Biochemist: The target is the EKC/KEOPS complex subunit CGI121 from Euplotes crassus: MEEVRLSSTQFEGYHLAMSLYKVTDEANAVKVQEQLQKAVAEHKDSFCIINPEFVVTVLQVSLGVHKALHHLKHNKMRTESLNTEILYNLHPAHTITKCLDTMGLKSIKKGFLAVIISKEGQDAPLIPDLEHVERQDINDLSDYTDVVKMKELYDIPDEVMEFERGFSSEVYSTLALKNN

The starting minibinder is: LSEEELEELEEEEEREEIENKLLKMLVAIDQFYDSISDEEFAELFKTAFKRIMRSSKDMEEMYNSLEVLLEEWEERYEELEAEEEGEGGEEEN

This is the structural model for those sequences.
Amino acid sequence: MEEVRLSSTQFEGYHLAMSLYKVTDEANAVKVQEQLQKAVAEHKDSFCIINPEFVVTVLQVSLGVHKALHHLKHNKMRTESLNTEILYNLHPAHTITKCLDTMGLKSIKKGFLAVIISKEGQDAPLIPDLEHVERQDINDLSDYTDVVKMKELYDIPDEVMEFERGFSSEVYSTLALKNN
Amino acid sequence: LSEEELEELEEEEEREEIENKLLKMLVAIDQFYDSISDEEFAELFKTAFKRIMRSSKDMEEMYNSLEVLLEEWEERYEELEAEEEGEGGEEEN
């Protein structure tokens, strides 16, 4: 098996690790969701599963995580846990339920992004052994993006066709200034 | 490592560096924006921020422009707060 890339970074005493997974057969998406449910419920402040259809870049996810850590530190969280706060921060809406339904575990189909957040000097939770998934190179994240749905969600004009600049810039600018 | 492989590693490091710098800048901008209590000032800042995000050709230009934006607008906000304190603290006859 070839080793595949993940994203790993540090932020203010926290370590972030991001791994991309493919659901090898979409018919098994519910089984994949069920396998992950326990880990999500047990690790609410350290383990987040994100629907990649609404993700364009690692930077977008990192922005959502960093904002969530800031909210936690300053007692400004809108949700009950770090993993749900991240999902809230990754969506333009201010309705918590809508953010979680769009970005979270129950909406994954073709793949998912797993984010592990740990304090330096503490053990990170382990991703469970999973059936029906295949680890992917993080550089393939954009292959999972649903451009049509993203344009609708962010109200991105049709003339903004280039993925790198115009598309991601609209996402970053919307999410960066999303105050509760 | 081959010359090709070394060049690829350097390009990846440069991209990661600018991405990290931009991320930290976007977080700092969010923190500043959240601290603004003057609604008109906040809307003007938001407009200027979005203009930069839409007009920048790449992440390096975006970062450099945002650095200038944040520095200038933080200074303006400090001046606004100083004027409001000065006006409120005088002139009771």

Structural biologist: Every structure and binding outcome we discuss is computed, not measured.

Biochemist: In the first trial, should L22I with V27F, both in helix 1, count as a downgrade?

Structural biologist: No, it's predicted to be a lateral move, so the start remains the working design. Binder Ile22 meets target Leu59 as leucine did, while Phe27 trades target His66 for Phe11 and His70. Both sites seem to accept other hydrophobic shapes.

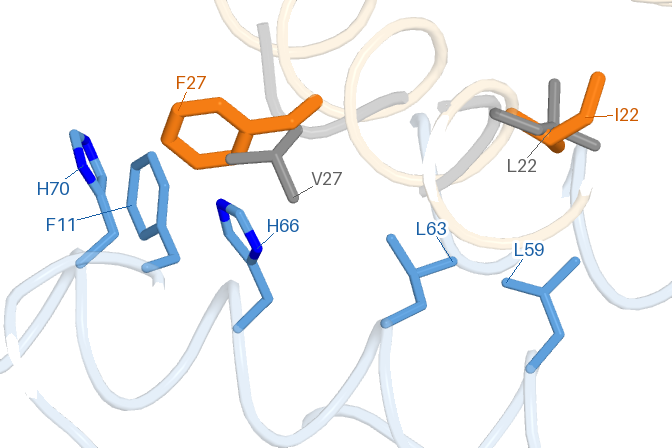
V27F and L22I near target Phe11, Leu59, His66 and His70, with old side chains gray, new ones orange and target residues blue. These views use one predicted model apiece and draw its polar contacts as dashes; the discussion ignores those that don't recur across predictions.

Biochemist: How does binding shift, if at all, with L22F and Q31K in the same helix?

Structural biologist: Predicted binding hardly shifts, and neither edit is kept. Binder Phe22 adds target Tyr172 to its Leu59 contact, but position 31 loses its hydrogen bond to target His70. Gain and loss may cancel.

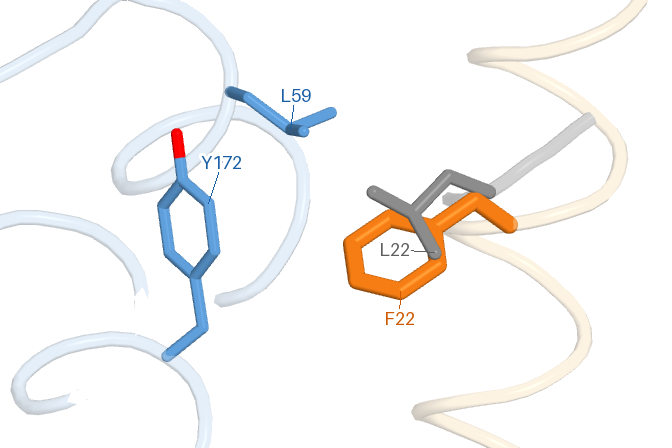
L22F beside target Leu59 and Tyr172.

Biochemist: Would L26A in helix 1, with S56A in a loop, mature affinity?

Structural biologist: No, predicted affinity erodes sharply. Binder Leu26 rests against target Leu63, which alanine only grazes. Ala56 gains a backbone hydrogen bond to target Arg165, so I suspect the lost hydrophobic bulk at 26, though the edits aren't separated.

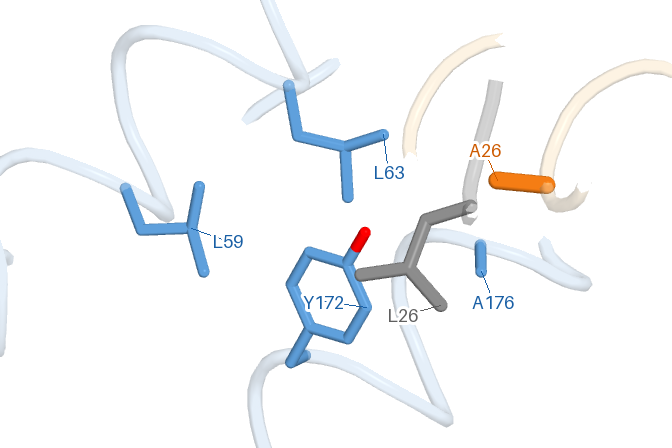
L26A among target Leu59, Leu63, Tyr172 and Ala176.

Biochemist: Is binding impaired by L22I, Y33T and D34N, plus M53L in helix 2?

Structural biologist: Yes, in the prediction. Binder Leu53 loses methionine's contact with target Tyr172, and Ile22 loosens from target Leu59. Thr33 keeps target Leu177, while Asn34 exchanges a salt bridge to target Lys76 for a hydrogen bond to Asn180. Any of these could contribute.

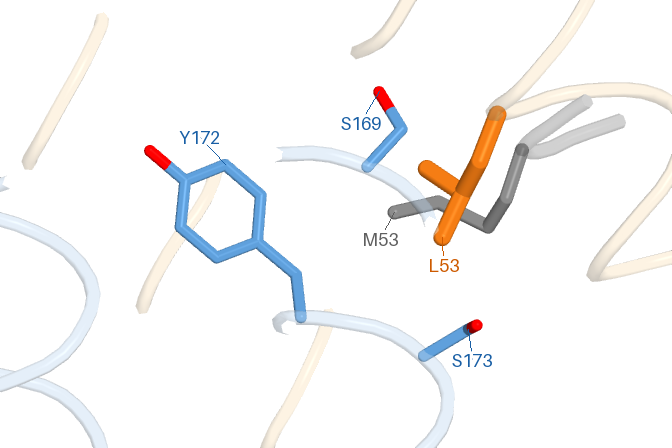
M53L with target Ser169, Tyr172 and Ser173.

Biochemist: Is N20V in helix 1 with M53Q a downgrade?

Structural biologist: Yes, a large predicted one. Binder position 20 only skims the target either way. Gln53 keeps methionine's neighbours and adds hydrogen bonds to the backbone of target Ser169 and Ser173, so contacts alone don't explain it. Perhaps partly burying an amide costs more than those bonds repay.

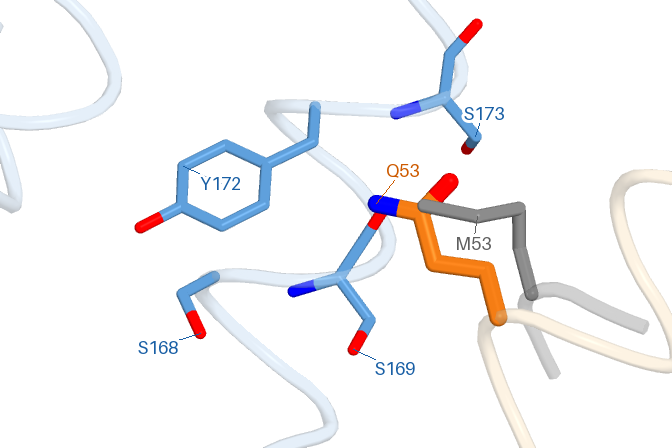
M53Q with target Ser168, Ser169, Tyr172 and Ser173.

Biochemist: Which way does binding move with E12H and E19H in helix 1?

Structural biologist: Downward, by the prediction. Binder His19 gains contact with target Leu6 and Leu59, but His12 drops glutamate's salt bridge to target Arg5. That bridge also vanished harmlessly with L22F and Q31K, so it's an incomplete explanation.

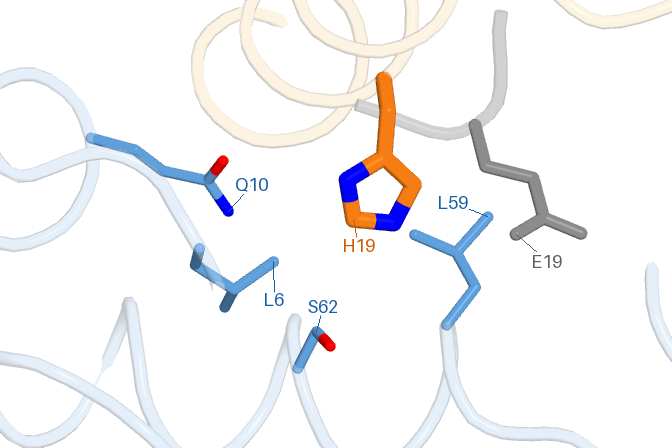
E19H near target Leu6, Gln10, Leu59 and Ser62.

Biochemist: Are L26Y and D30Q, a helical turn apart, affinity-maturing?

Structural biologist: No, computed affinity falls steeply. Binder Tyr26 reaches target Leu59 and Tyr172 as well as Leu63, and Gln30 stays against target Lys67. But binder Leu22 and Gln31 lose packing, suggesting that the larger ring crowds the interface.

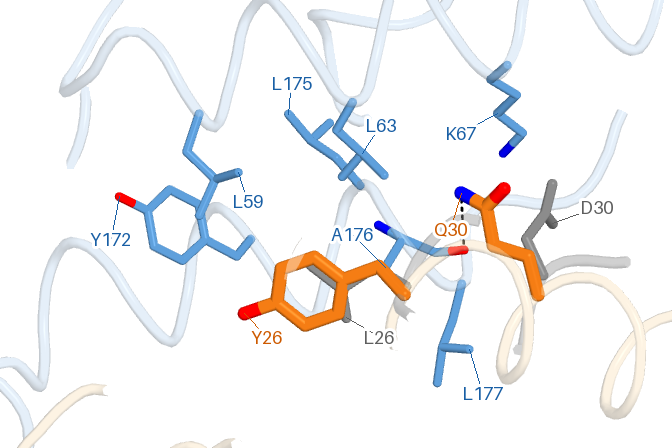
L26Y and D30Q near target Leu59, Leu63, Lys67 and Tyr172.

Biochemist: Does E19D, with K50R in helix 2, impair binding?

Structural biologist: Not at all; predicted binding improves, and this becomes the working design. Binder Lys50 only brushed target Ser173. Arg50 forms a salt bridge with target Glu170, hydrogen bonds to Ser173 and Thr174, and lies against Leu177. Its guanidinium can serve several partners at once, which plausibly helps, although Asp19 also settles closer to target Leu59.

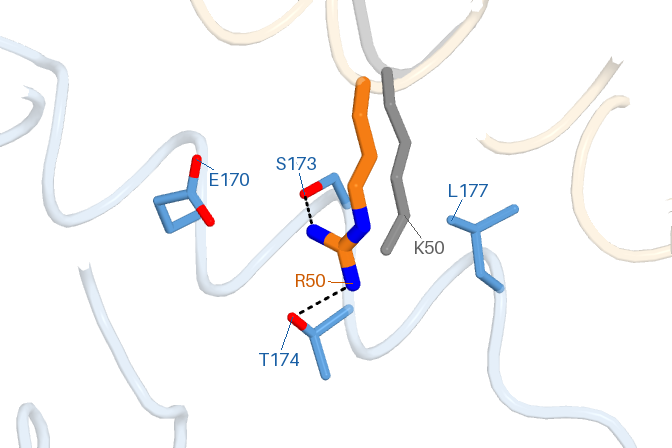
K50R with target Glu170, Ser173, Thr174 and Leu177.

Biochemist: Are L26Q, D30E, R50I and R54F, across both helices, a step down?

Structural biologist: Yes, a long way down in the prediction, with no reliable placement on the target, so I can't describe new contacts. The edits remove both binder arginines that pair with target Glu170 and make the hydrophobic position 26 polar. Either could be costly.

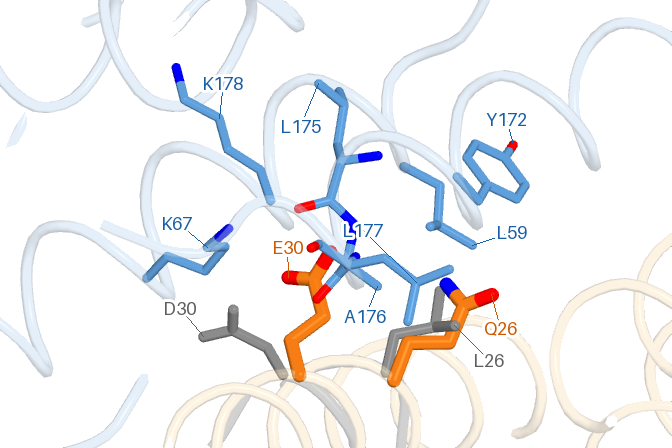
L26Q and D30E, laid onto the earlier design's pose, near target Lys67, Tyr172 and Ala176.

Biochemist: How does binding respond to Y33F, with M59L in helix 3?

Structural biologist: It's predicted to drop. Binder Phe33 retains tyrosine's contact with target Leu177, but binder position 59 lets go of target Arg165, and binder Arg50 slips off Leu177. These modest changes don't identify a cause.

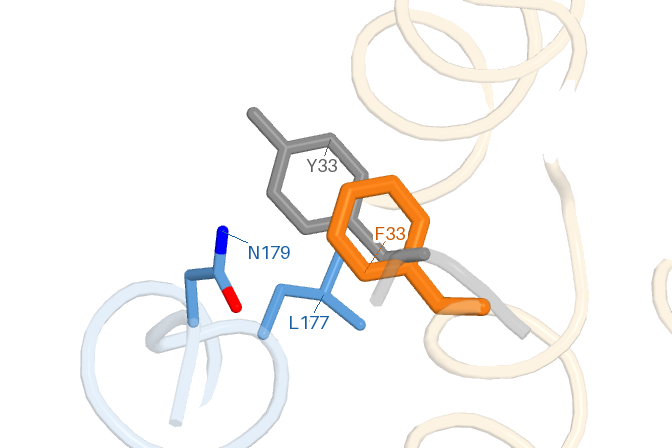
Y33F beside target Leu177 and Asn179.

Biochemist: Would Y33M, with E60L in helix 3, raise affinity?

Structural biologist: No, modelled affinity stays about flat, and the working design stands. Binder Met33 holds target Leu177 and adds Asn180, so a ring seems unnecessary there. Position 60 makes no lasting contact either way, and binder Arg50 loses its hydrogen bonds to target Ser173 and Thr174.

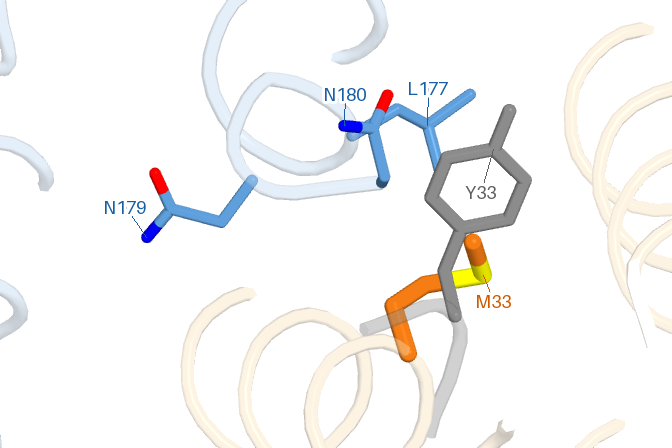
Y33M with target Leu177, Asn179 and Asn180.

Biochemist: Is binding hurt by I29T, Y33M and D34E, with K57P in the loop after helix 2?

Structural biologist: No, it's predicted to strengthen, and all four enter the working design. Binder Thr29 meets target Ala176, where isoleucine had no stable contact, and Met33 touches target Leu177 and Asn179. Glu34, longer than the loosely engaged aspartate, hydrogen bonds to target His71. Pro57 weakens the contact with target Arg165 but may stiffen the loop. Y33M brought no gain in its previous pairing, so the others probably contribute.

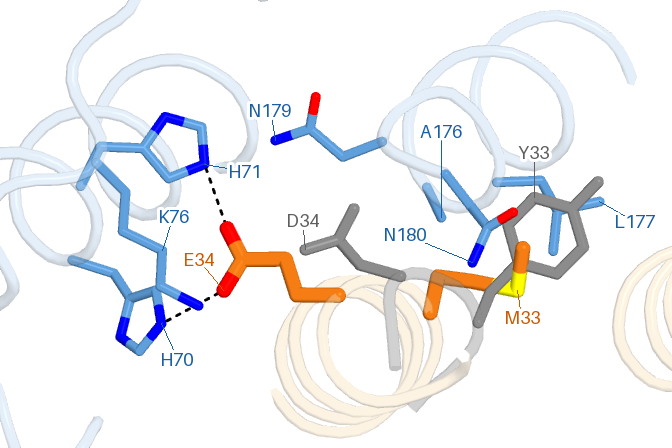
D34E and Y33M near target His71, Lys76, Leu177 and Asn179.

Biochemist: Should D30S with M59N be considered a downgrade?

Structural biologist: No, it's a predicted upgrade, and both are carried forward. Binder Ser30 still touches target Lys67 without the salt bridge, and Asn59 leaves target Arg165. Meanwhile binder Asn20, Leu23 and Lys24 all gain contact with target Phe11. A smaller residue at 30 may let helix 1 settle differently, but neither edit is isolated.

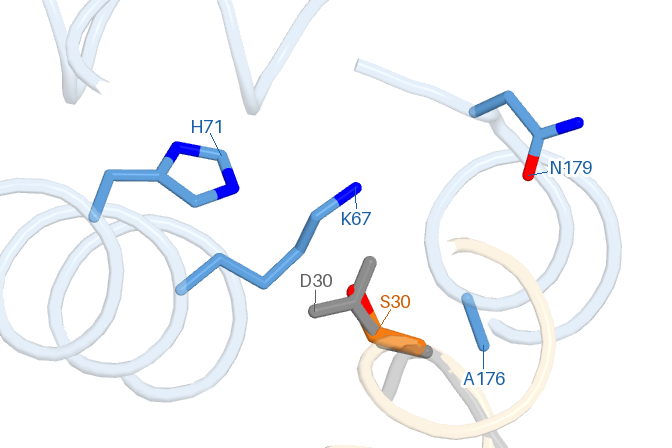
D30S near target Lys67, His71, Ala176 and Asn179.

Biochemist: Where does binding go with F49H in helix 2 and E78A in helix 3?

Structural biologist: Far downward in the prediction, and the binder changes position. Binder Phe49 covers target Ser173 and Leu177, whereas His49 meets Ser169 instead, and helix 1 loses contacts with target Phe11 and Leu59. Position 78 stays off the interface, so the more polar ring at 49 is the likelier cause.

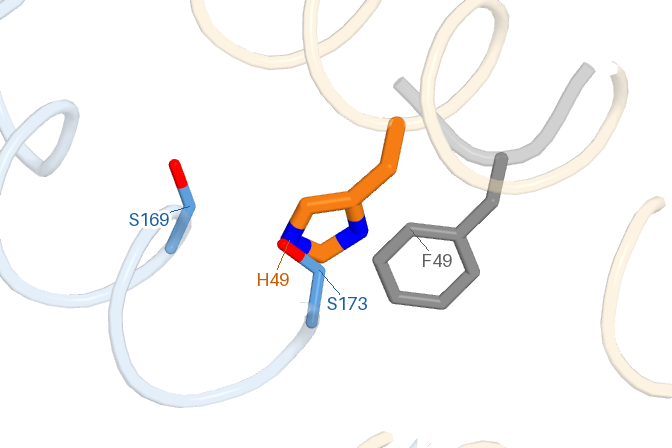
F49H with target Ser169 and Ser173, the old binder laid onto the new pose.

Biochemist: Do L23I, F49M, M53Q and R54Y mature affinity?

Structural biologist: No, expected affinity erodes badly, and the pose moves again. Binder Ile23 loses target Phe11, Met49 loses Leu177, Gln53 loses Tyr172, and Tyr54 gives up the salt bridge to Glu170. With so many anchors disturbed, none can be singled out.

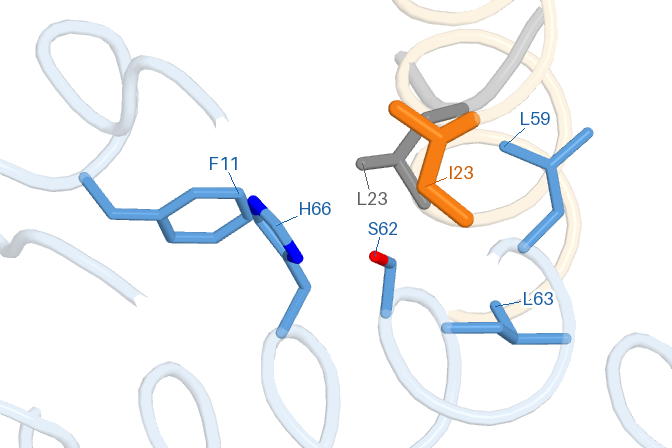
L23I among target Phe11, Leu59, Ser62, Leu63 and His66.

Biochemist: Is binding impaired by L26F and Q31W in helix 1, with F45R and R54Y in helix 2?

Structural biologist: Yes, severely, by the prediction. Binder Phe26 keeps leucine's partners, and Trp31 spreads over target His70, His74 and Lys76 but loses the His70 hydrogen bond. Arg45 abandons target Leu177, and Tyr54 replaces the Glu170 salt bridge with a hydrogen bond. Added aromatic surface apparently doesn't compensate.

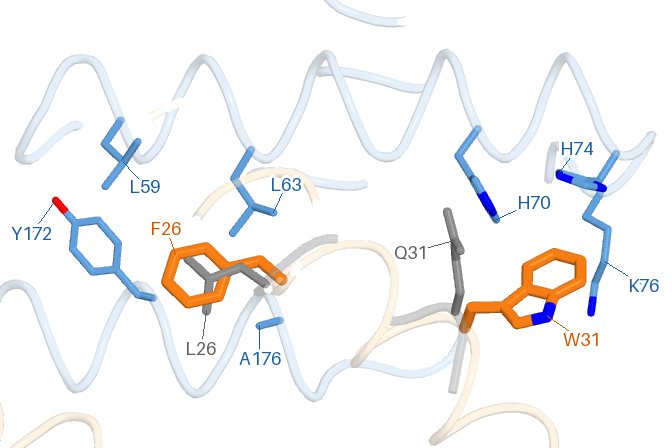
L26F and Q31W near target Leu63, His70, His74, Lys76 and Tyr172.

Biochemist: Which design is best overall?

Structural biologist: The one carrying E19D, I29T, D30S, Y33M, D34E, K50R, K57P and M59N. Its predicted binding is far better than the start's, with a confidently modelled interface: LSEEELEELEEEEEREEIDNKLLKMLVATSQFMESISDEEFAELFKTAFRRIMRSSPDNEEMYNSLEVLLEEWEERYEELEAEEEGEGGEEEN

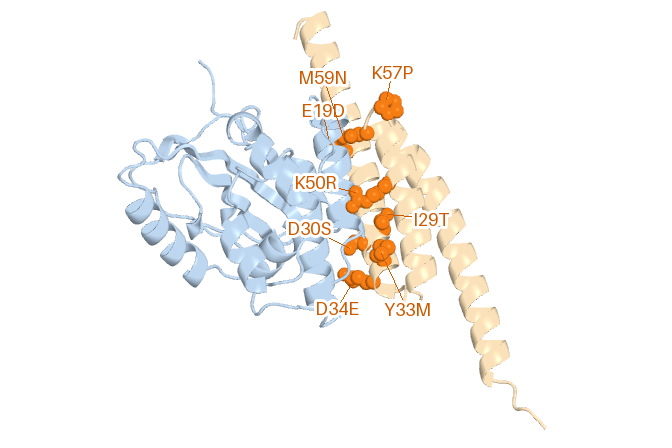
The final complex, target pale blue and binder pale orange, with side chains that differ from the start as orange spheres.

Biochemist: So what does this target want from a binder?

Structural biologist: The predictions favor a hydrophobic core with polar partners around it. In binder helix 1, Leu22, Leu23 and Leu26 cover target Phe11, Leu59, Leu63, Tyr172 and Ala176. Binder Met33, Phe45 and Phe49 gather around target Leu177, and Met53 meets Tyr172. Binder Arg50 and Arg54 pair with target Glu170, while Gln31 and Glu34 hydrogen bond to target His70 and His71. Small polar residues fit at binder positions 29 and 30, and positions 22 and 33 allow some hydrophobic variety.

The predictions disfavor smaller, aromatic or polar replacements for binder Leu26, and any tested substitute for Phe49, Met53 or Arg54. Those edits always came with others, so the evidence is a recurring pattern rather than proof for each position.